User: The target is a 2'-5' RNA ligase family protein from Burkholderiales.

Target sequence: MQTLYTLAYPFLAPDDAARIEAIRQAYDPRHRTVPPHFTLVFGCSAVPNSAYTTHVRGVCRAMPPLRFVCRRAMPWFEREGLAYLFLVPDEGYGDLCRLHDALNGGVLAPHLRRDIPFVPHITIGAGPDRRAVRDWSREVNRRPLEIAGSVAALTIATAKADGVSDLVRLPLAGSDSVARLRP

Starting nanobody, numbered sequentially along its chain: QVQLQESGGGSVQAGGSLTLSCAASGYTKSIFMVGWFRQAPGKENEGVAAIVPGDGSATYADSVKGRFTISRDNAKDTVYLRMNSLKPEDTAIYYCASINWDGLGGPGIYYWGQGTQVTVSS

Folding the sequences together gives this model.
């Protein structure tokens, strides 16, 4: 079975998108592999594509678009692994958590990784050196951040050797009128 | 599941060189990064270098920059750490780890090798 992910590619103002890309180019070795995103369902290879897609579509039909704001870059350290630089929303945090919880119910509930708590985030850096990531965080935060965005659709994706392959885009409830939604 | 086997460790005098290898087998398509980590006696595990196998992009700890080079051979599913200008402070057990696609740009599932000893004498 294929390993499937559910991602949100946020809508961002052009200046904010450019700022995020500049940070990712400087600090994230995978900036060419995948665009900025929230991961809402981590890799799952235990559910057939059709059942997975039917489940995610059902959640999308029941959940409205959401807005979020990120105001700080935050270092995040794995105990015995890499260090990361995250954007974690302070507005929209709860909505992203509710979306995550809905997605990881039903046929996906048995496959949720419970050893890692869910923290909604956009990754903007990664490396082996915790001190370097702390320095990156200070540098990014020197200039105030107010990155407002929205999520109007989810994408089911799969990994490939040098990136991700987007399989299907599923609008959230009412987002077919996306032109009426403003950040 | 991914299995990793390190090799290439040993003893060397300060200023010397060693190259470590990390051969991956099993479910290698799910690997999105490979990292080298080390643990010296009485110290916490620290990251040394990491590479994205897909495009070869690499990142290093400041303490090894300019002396160590991480590289990959995707045909062999093998990652290398070339260590030059070795110092006694580089003495540690070196572990490779695969970081598998779990969070797509965030924390993933780690599979660890058994480790290989590097000893750098004065």
């Amino acid at each position: 079975m294929q390993t499937l992910y559910t991602l949100a590619y946020p809508f961002l103002a052009p200046d904010d998108a450019a700022r995020i890309e500049a940070i990712r180019q400087a600090y994230d070795p995978r900036h060419r592999t995948v665009p900025p995103h929230f991961t809402l369902v981590f890799g799952c290879s235990a559910v057939p594509n059709s059942a997975y897609t039917t489940h995610v579509r059902g959640v999308c039909r029941a959940m409205p678009p959401l807005r979020f704001v990120c105001r700080r870059a935050m270092p995040w350290f794995e105990r015995e692994g890499l260090a990361y630089l995250f954007l974690v929303p302070d507005e929209g945090y709860g909505d992203l958590c509710r979306l995550h919880d809905a997605l990881n119910g039903g046929v996906l509930a048995p496959h949720l990784r419970r050893d890692i708590p869910f923290v909604p985030h956009i990754t903007i850096g990664a490396g082996p050196d915790r001190r370097a990531v702390r320095d990156w965080s200070r540098e990014v935060n020197r200039r105030p951040l107010e990155i407002a965005g929205s999520v109007a659709a989810l994408t089911i994706a799969t990994a490939k050797a040098d990136g991700v392959s987007d399989l299907v885009r599923l609008p959230l409830a009412g987002s077919d009128s996306v032109a009426r939604l403003r950040p | 599941q991914v299995q990793l086997q390190e090799s290439g460790g040993g003893s060397v005098q300060a200023g010397g060189s060693l190259t470590l290898s990390c051969a991956a087998s099993g479910y290698t398509k799910s690997i999105f990064m490979v990292g080298w980590f080390r643990q010296a006696p009485g110290k916490e595990n620290e990251g040394v270098a990491a590479i994205v196998p897909g495009d070869g992009s690499a990142t290093y700890a400041d303490s090894v920059k300019g002396r160590f080079t991480i590289s990959r051979d995707n045909a062999k599913d093998t990652v290398y750490l070339r260590m030059n200008s070795l110092k006694p402070e580089d003495t540690a057990i070196y572990y490779c780890a695969s970081i598998n696609w779990d969070g797509l740009g965030g924390p993933g599932i780690y599979y660890w090798g058994q480790g290989t000893q590097v000893t750098v004498s004065s």

Model: The structures and binding effects described here may be plausible, but all are predicted rather than measured.

User: What happens when the binder takes W101F, D102Y and Y110G together?

Model: Predicted affinity decreases sharply. All three sit in the binder's CDR3 loop. W101 rests against target Y5, T33 and A159, D102 pairs its backbone with that of target G43, and Y110 hydrogen-bonds to target E78 and the L82 backbone. The variant cannot be placed reliably. Losing the tyrosine side chain is a plausible cost, but no swap can be singled out.

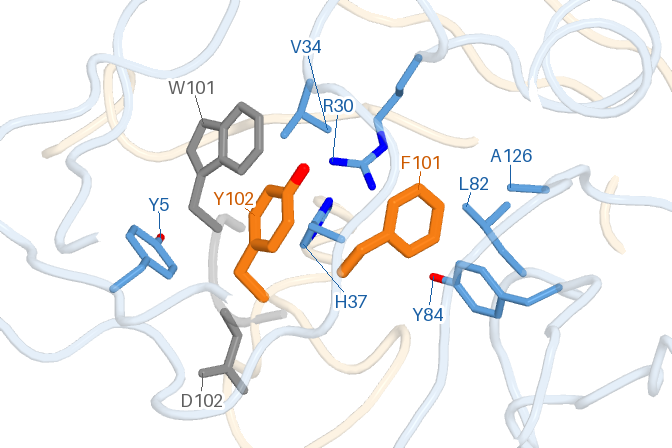
W101F and D102Y overlaid on the earlier pose, with old side chains gray, new ones orange and target residues, including Y5, R30 and Y84, blue. These views use one predicted model apiece and draw its polar contacts as dashes; the description keeps to bonds found in a majority of the models.

User: How about F32L, G103K and G106I?

Model: These are expected to hurt badly. Binder F32, in CDR1, lies against target R30. In CDR3, G103 grazes target T39 and F42, while G106 grazes target Y84, F86 and H121. Larger residues might crowd those spots or reshape the loop, though there is no dependable model to show it.

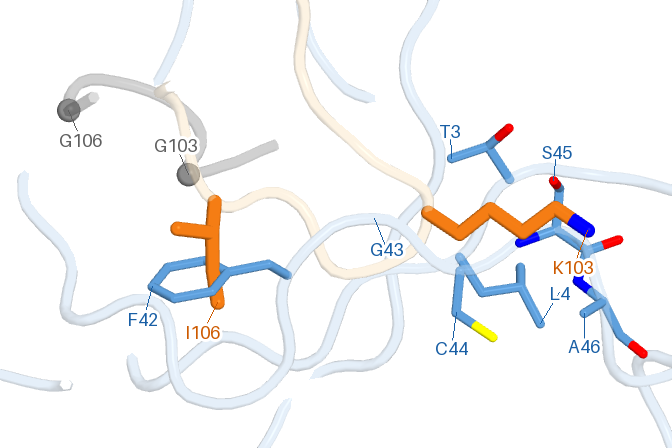
G106I and G103K overlaid on the earlier pose, near target F42, G43 and C44.

User: And G106R alone?

Model: Predicted affinity decreases greatly, and no trustworthy pose emerges. The glycine sits by the rings of target Y84, F86 and H121, surroundings that may suit a long, charged side chain poorly.

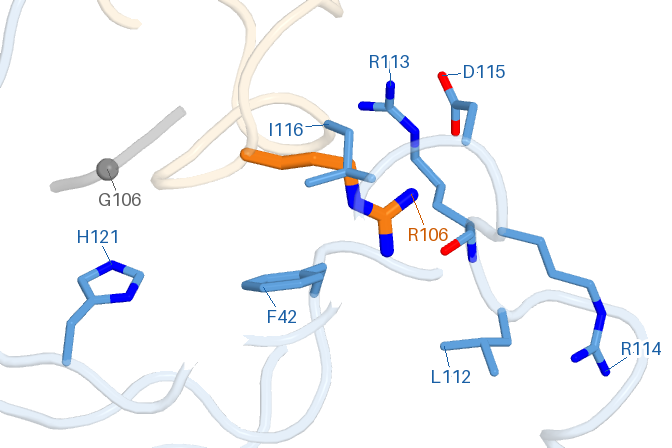
G106R overlaid on the earlier pose, with target F42, R113, I116 and H121.

User: What does L104Q do?

Model: It is expected to hurt considerably. In the starting design, this CDR3 leucine nestles against target Y5, L7, H37 and V164, and its backbone hydrogen-bonds to target R30 and H37. With glutamine, the binder's placement is uncertain. A polar amide may be a poor substitute while the loop depends on that largely hydrophobic patch.

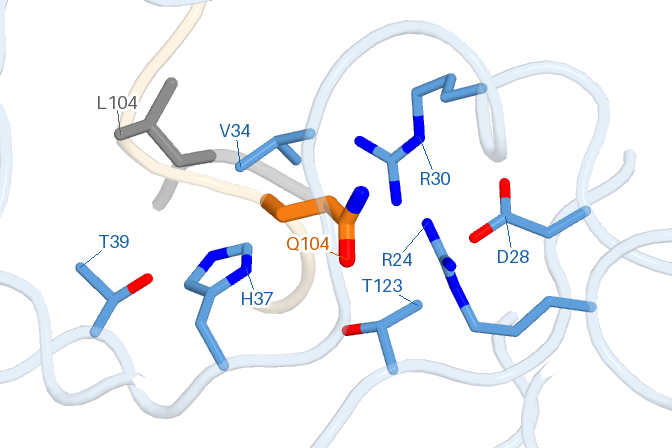
L104Q with target R30, H37, T39 and T123.

User: What about combining T59S, W101Y and L104Y?

Model: There is a large decrease in predicted affinity. The swaps alter the contact between binder T59, in CDR2, and target P128, along with both CDR3 side chains that lean on target Y5. Without a reliable structure for the variant, the cause stays unresolved.

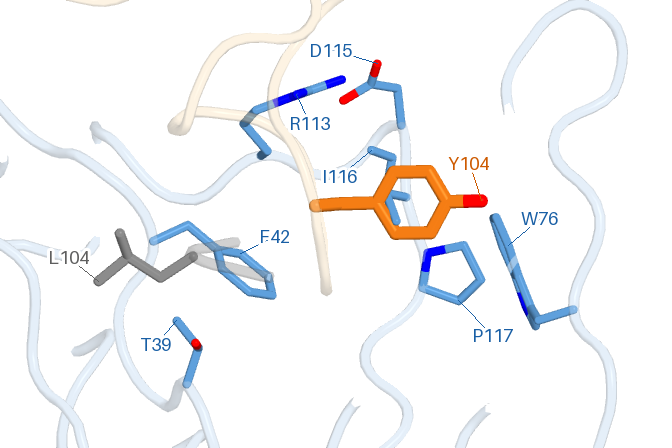
L104Y overlaid on the earlier pose, near target T39, F42, W76 and I116.

User: How does F32Y fare?

Model: It is expected to help, and this variant becomes the working design. Both the old ring and the new one lie against target R30. The added hydroxyl might suit the polar surroundings of an arginine, but the contacts themselves do not explain the gain.

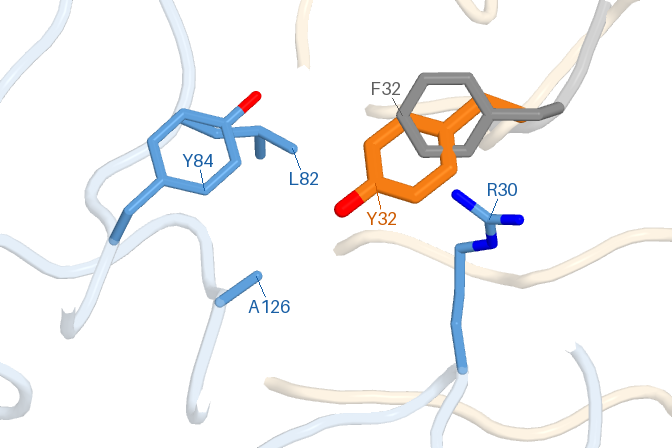
F32Y with target R30, L82, Y84 and A126.

User: With Y32 in the binder, what does L104Q do?

Model: This time predicted affinity increases, so Q104 joins Y32 in the working design. In the Y32 model, binder L104 has already left its hydrophobic patch and only brushes target R30, H37, T39, F42 and T123. Glutamine settles against target F42. Binder Y32 also gains a backbone hydrogen bond to target R30, and binder T59 reaches target G127. The same swap probably fares differently because the leucine now has little packing to lose.

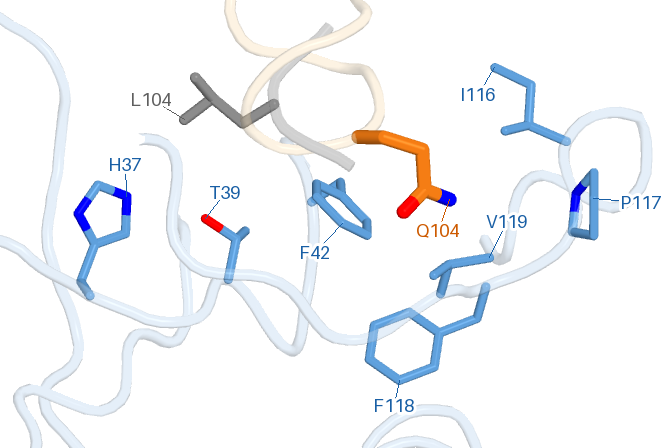
L104Q with target H37, T39, F42 and F118.

User: What is the effect of G108D?

Model: It is expected to hurt severely. This CDR3 glycine lightly touches target E78 and R113, and the aspartate variant has no clear binding pose. Repulsion from target E78 or lost backbone freedom could be responsible.

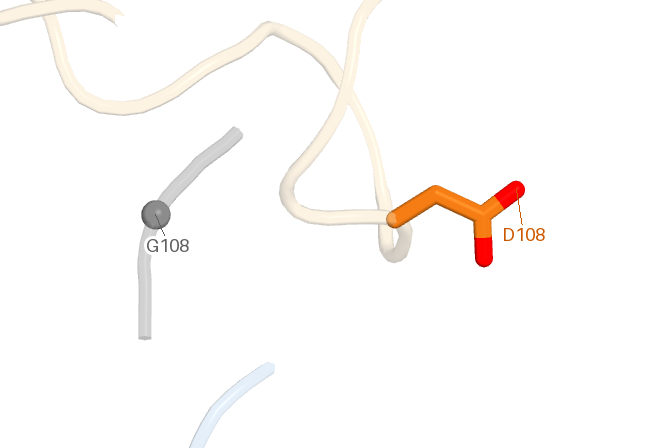
G108D overlaid on the earlier pose, with no target residue near enough to draw.

User: Suppose the binder takes P53G, G103I and I109G.

Model: Predicted affinity decreases markedly. P53, in CDR2, has no steady partner, and its replacement only skims target A161 and D162. Binder I103 grazes target F42, as the glycine does, plus E78 and Y84. Removing the binder's I109 side chain gives up packing on target R113. Binder M33 and W101 gain packing, but the recently acquired contacts to target R30 and G127 disappear. The losses may outweigh the gains, with each swap's share unknown.

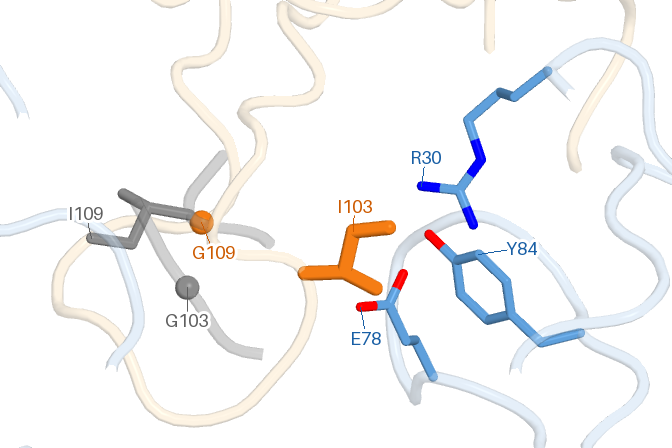
G103I and I109G near target R30, E78 and Y84, with the old binder overlaid on the new pose.

User: What about T59S by itself?

Model: That swap is expected to hurt a great deal. Binder T59 fits against target G127 and P128, whereas the serine variant finds no convincing pose. Serine keeps the hydroxyl and lacks the methyl, suggesting that threonine's branched shape matters against this target loop.

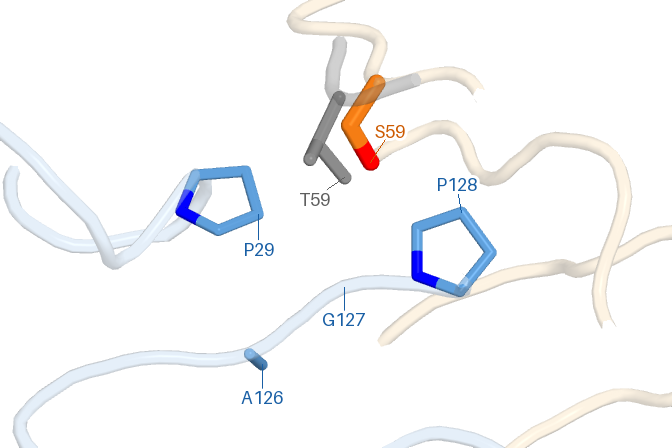
T59S with target P29, A126, G127 and P128.

User: And G103Y?

Model: Predicted affinity decreases steeply. The glycine just brushes target F42, while tyrosine packs against target I116, and binder W101 picks up target A159. These added contacts do not explain the result. The loop may need glycine's flexibility here.

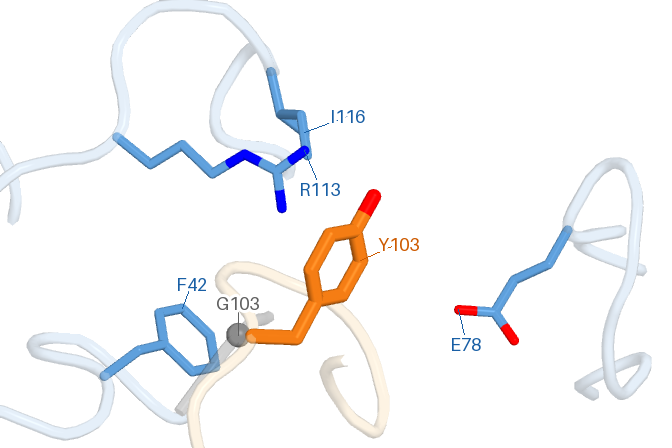
G103Y with target F42, E78, R113 and I116.

User: What comes of Y32F, G54R and Q104L?

Model: The set is expected to hurt substantially. Binder F32 touches target R30 and T33 but lacks the backbone hydrogen bond to R30. In CDR2, G54R trades a backbone pairing with target A161 for a hydrogen bond to target T33 and packing against D162. Q104L exchanges target F42 for Y5, L7 and T39. Two helpful swaps are undone at once, so the arginine's own effect is unclear.

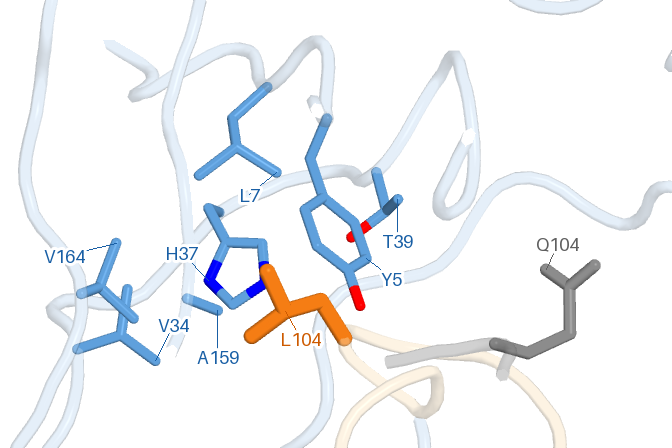
Q104L near target Y5, L7, H37 and T39, with the old binder overlaid on the new pose.

User: How do W101I, G105Y and G106L fare together?

Model: Predicted affinity increases, and all three CDR3 swaps enter the working design. W101I gives up a backbone hydrogen bond to target Y5, leaving only light contact. Binder G105 merely skims target H121, whereas Y105 nestles among target F42, H100, L112, R113, I116 and F118 and hydrogen-bonds to H100. G106L trades a backbone hydrogen bond to target Y84 for packing against Y84 and F86. Binder G103 also gains a backbone pairing with target G43, and binder Y32 reaches target L82. Covering hydrophobic surface likely helps, though no swap is tested alone.

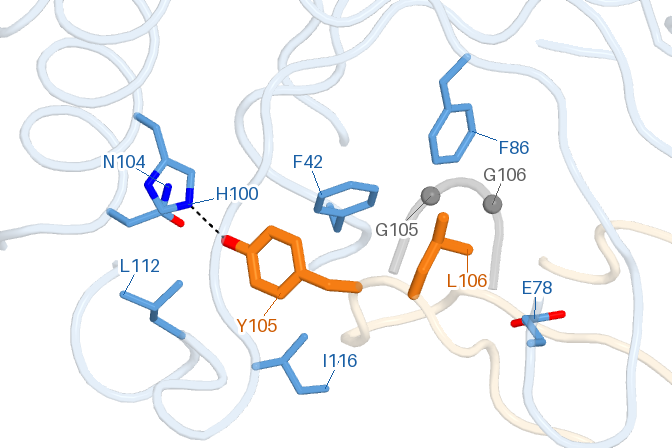
G105Y and G106L near target F42, F86, H100, L112 and I116, with the old binder overlaid on the new pose.

User: What does G108D do in this setting?

Model: Predicted affinity again decreases sharply. Binder G108 now hydrogen-bonds through its backbone to target E78, and the variant cannot be positioned with confidence. Both results fit the idea that an acidic side chain is unwelcome beside that glutamate, or that this bend needs glycine.

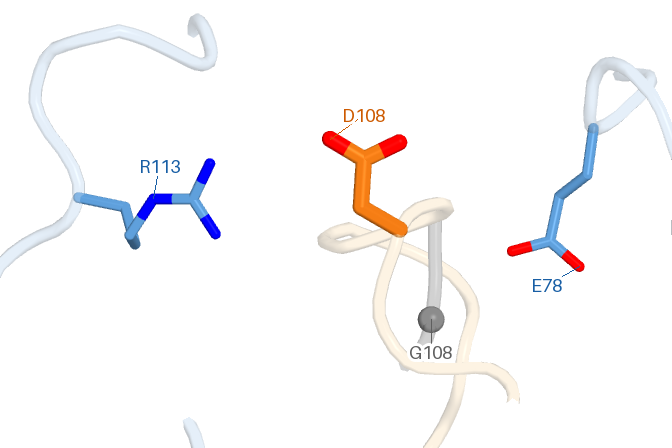
G108D overlaid on the earlier pose, with target E78 and R113.

User: And Y32W?

Model: It is expected to hurt. Binder Y32 lies against target R30, L82 and Y84 and makes a backbone hydrogen bond to R30. Tryptophan keeps only the R30 packing. Binder M33 gains target R30 and L82, and binder framework residue W112 gains target E80, but these apparently do not compensate. The larger ring may fit the site less well.

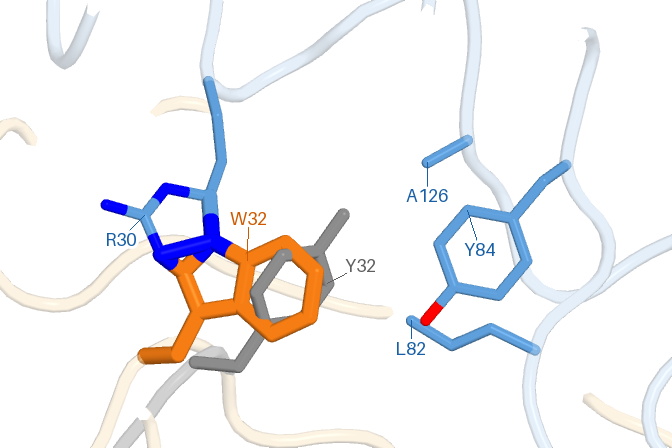
Y32W with target R30, L82, Y84 and A126.

User: Which design comes out best, and what does this target want from a binder?

Model: The best carries F32Y, W101I, L104Q, G105Y and G106L, with a confidently modelled interface and much higher predicted affinity than the start.

Its sequence is: QVQLQESGGGSVQAGGSLTLSCAASGYTKSIYMVGWFRQAPGKENEGVAAIVPGDGSATYADSVKGRFTISRDNAKDTVYLRMNSLKPEDTAIYYCASINIDGQYLPGIYYWGQGTQVTVSS

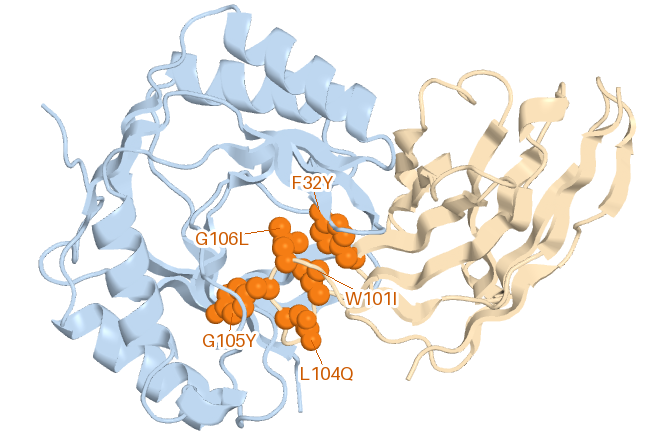
The whole final complex, with the target pale blue, the binder pale orange and side chains that differ from the start as orange spheres.

The predictions favor a CDR3 that covers the target's aromatic surfaces. That means tyrosine at binder position 105, by target F42, H100 and F118, and leucine at 106, against target Y84 and F86, a pair supported only together with W101I. Binder P107, G108 and Y110 all engage target E78. Outside CDR3, the predictions favor tyrosine over phenylalanine or tryptophan at binder position 32, beside target R30, and threonine at 59, against target G127 and P128. Glutamine at binder position 104 is favored only once Y32 is present.

They argue against giving the binder bulky residues in place of G103, arginine at 106, aspartate at 108 or serine at 59. Extra bulk looks most useful where it finds a matching hydrophobic surface while leaving the loop's G103 and G108 intact.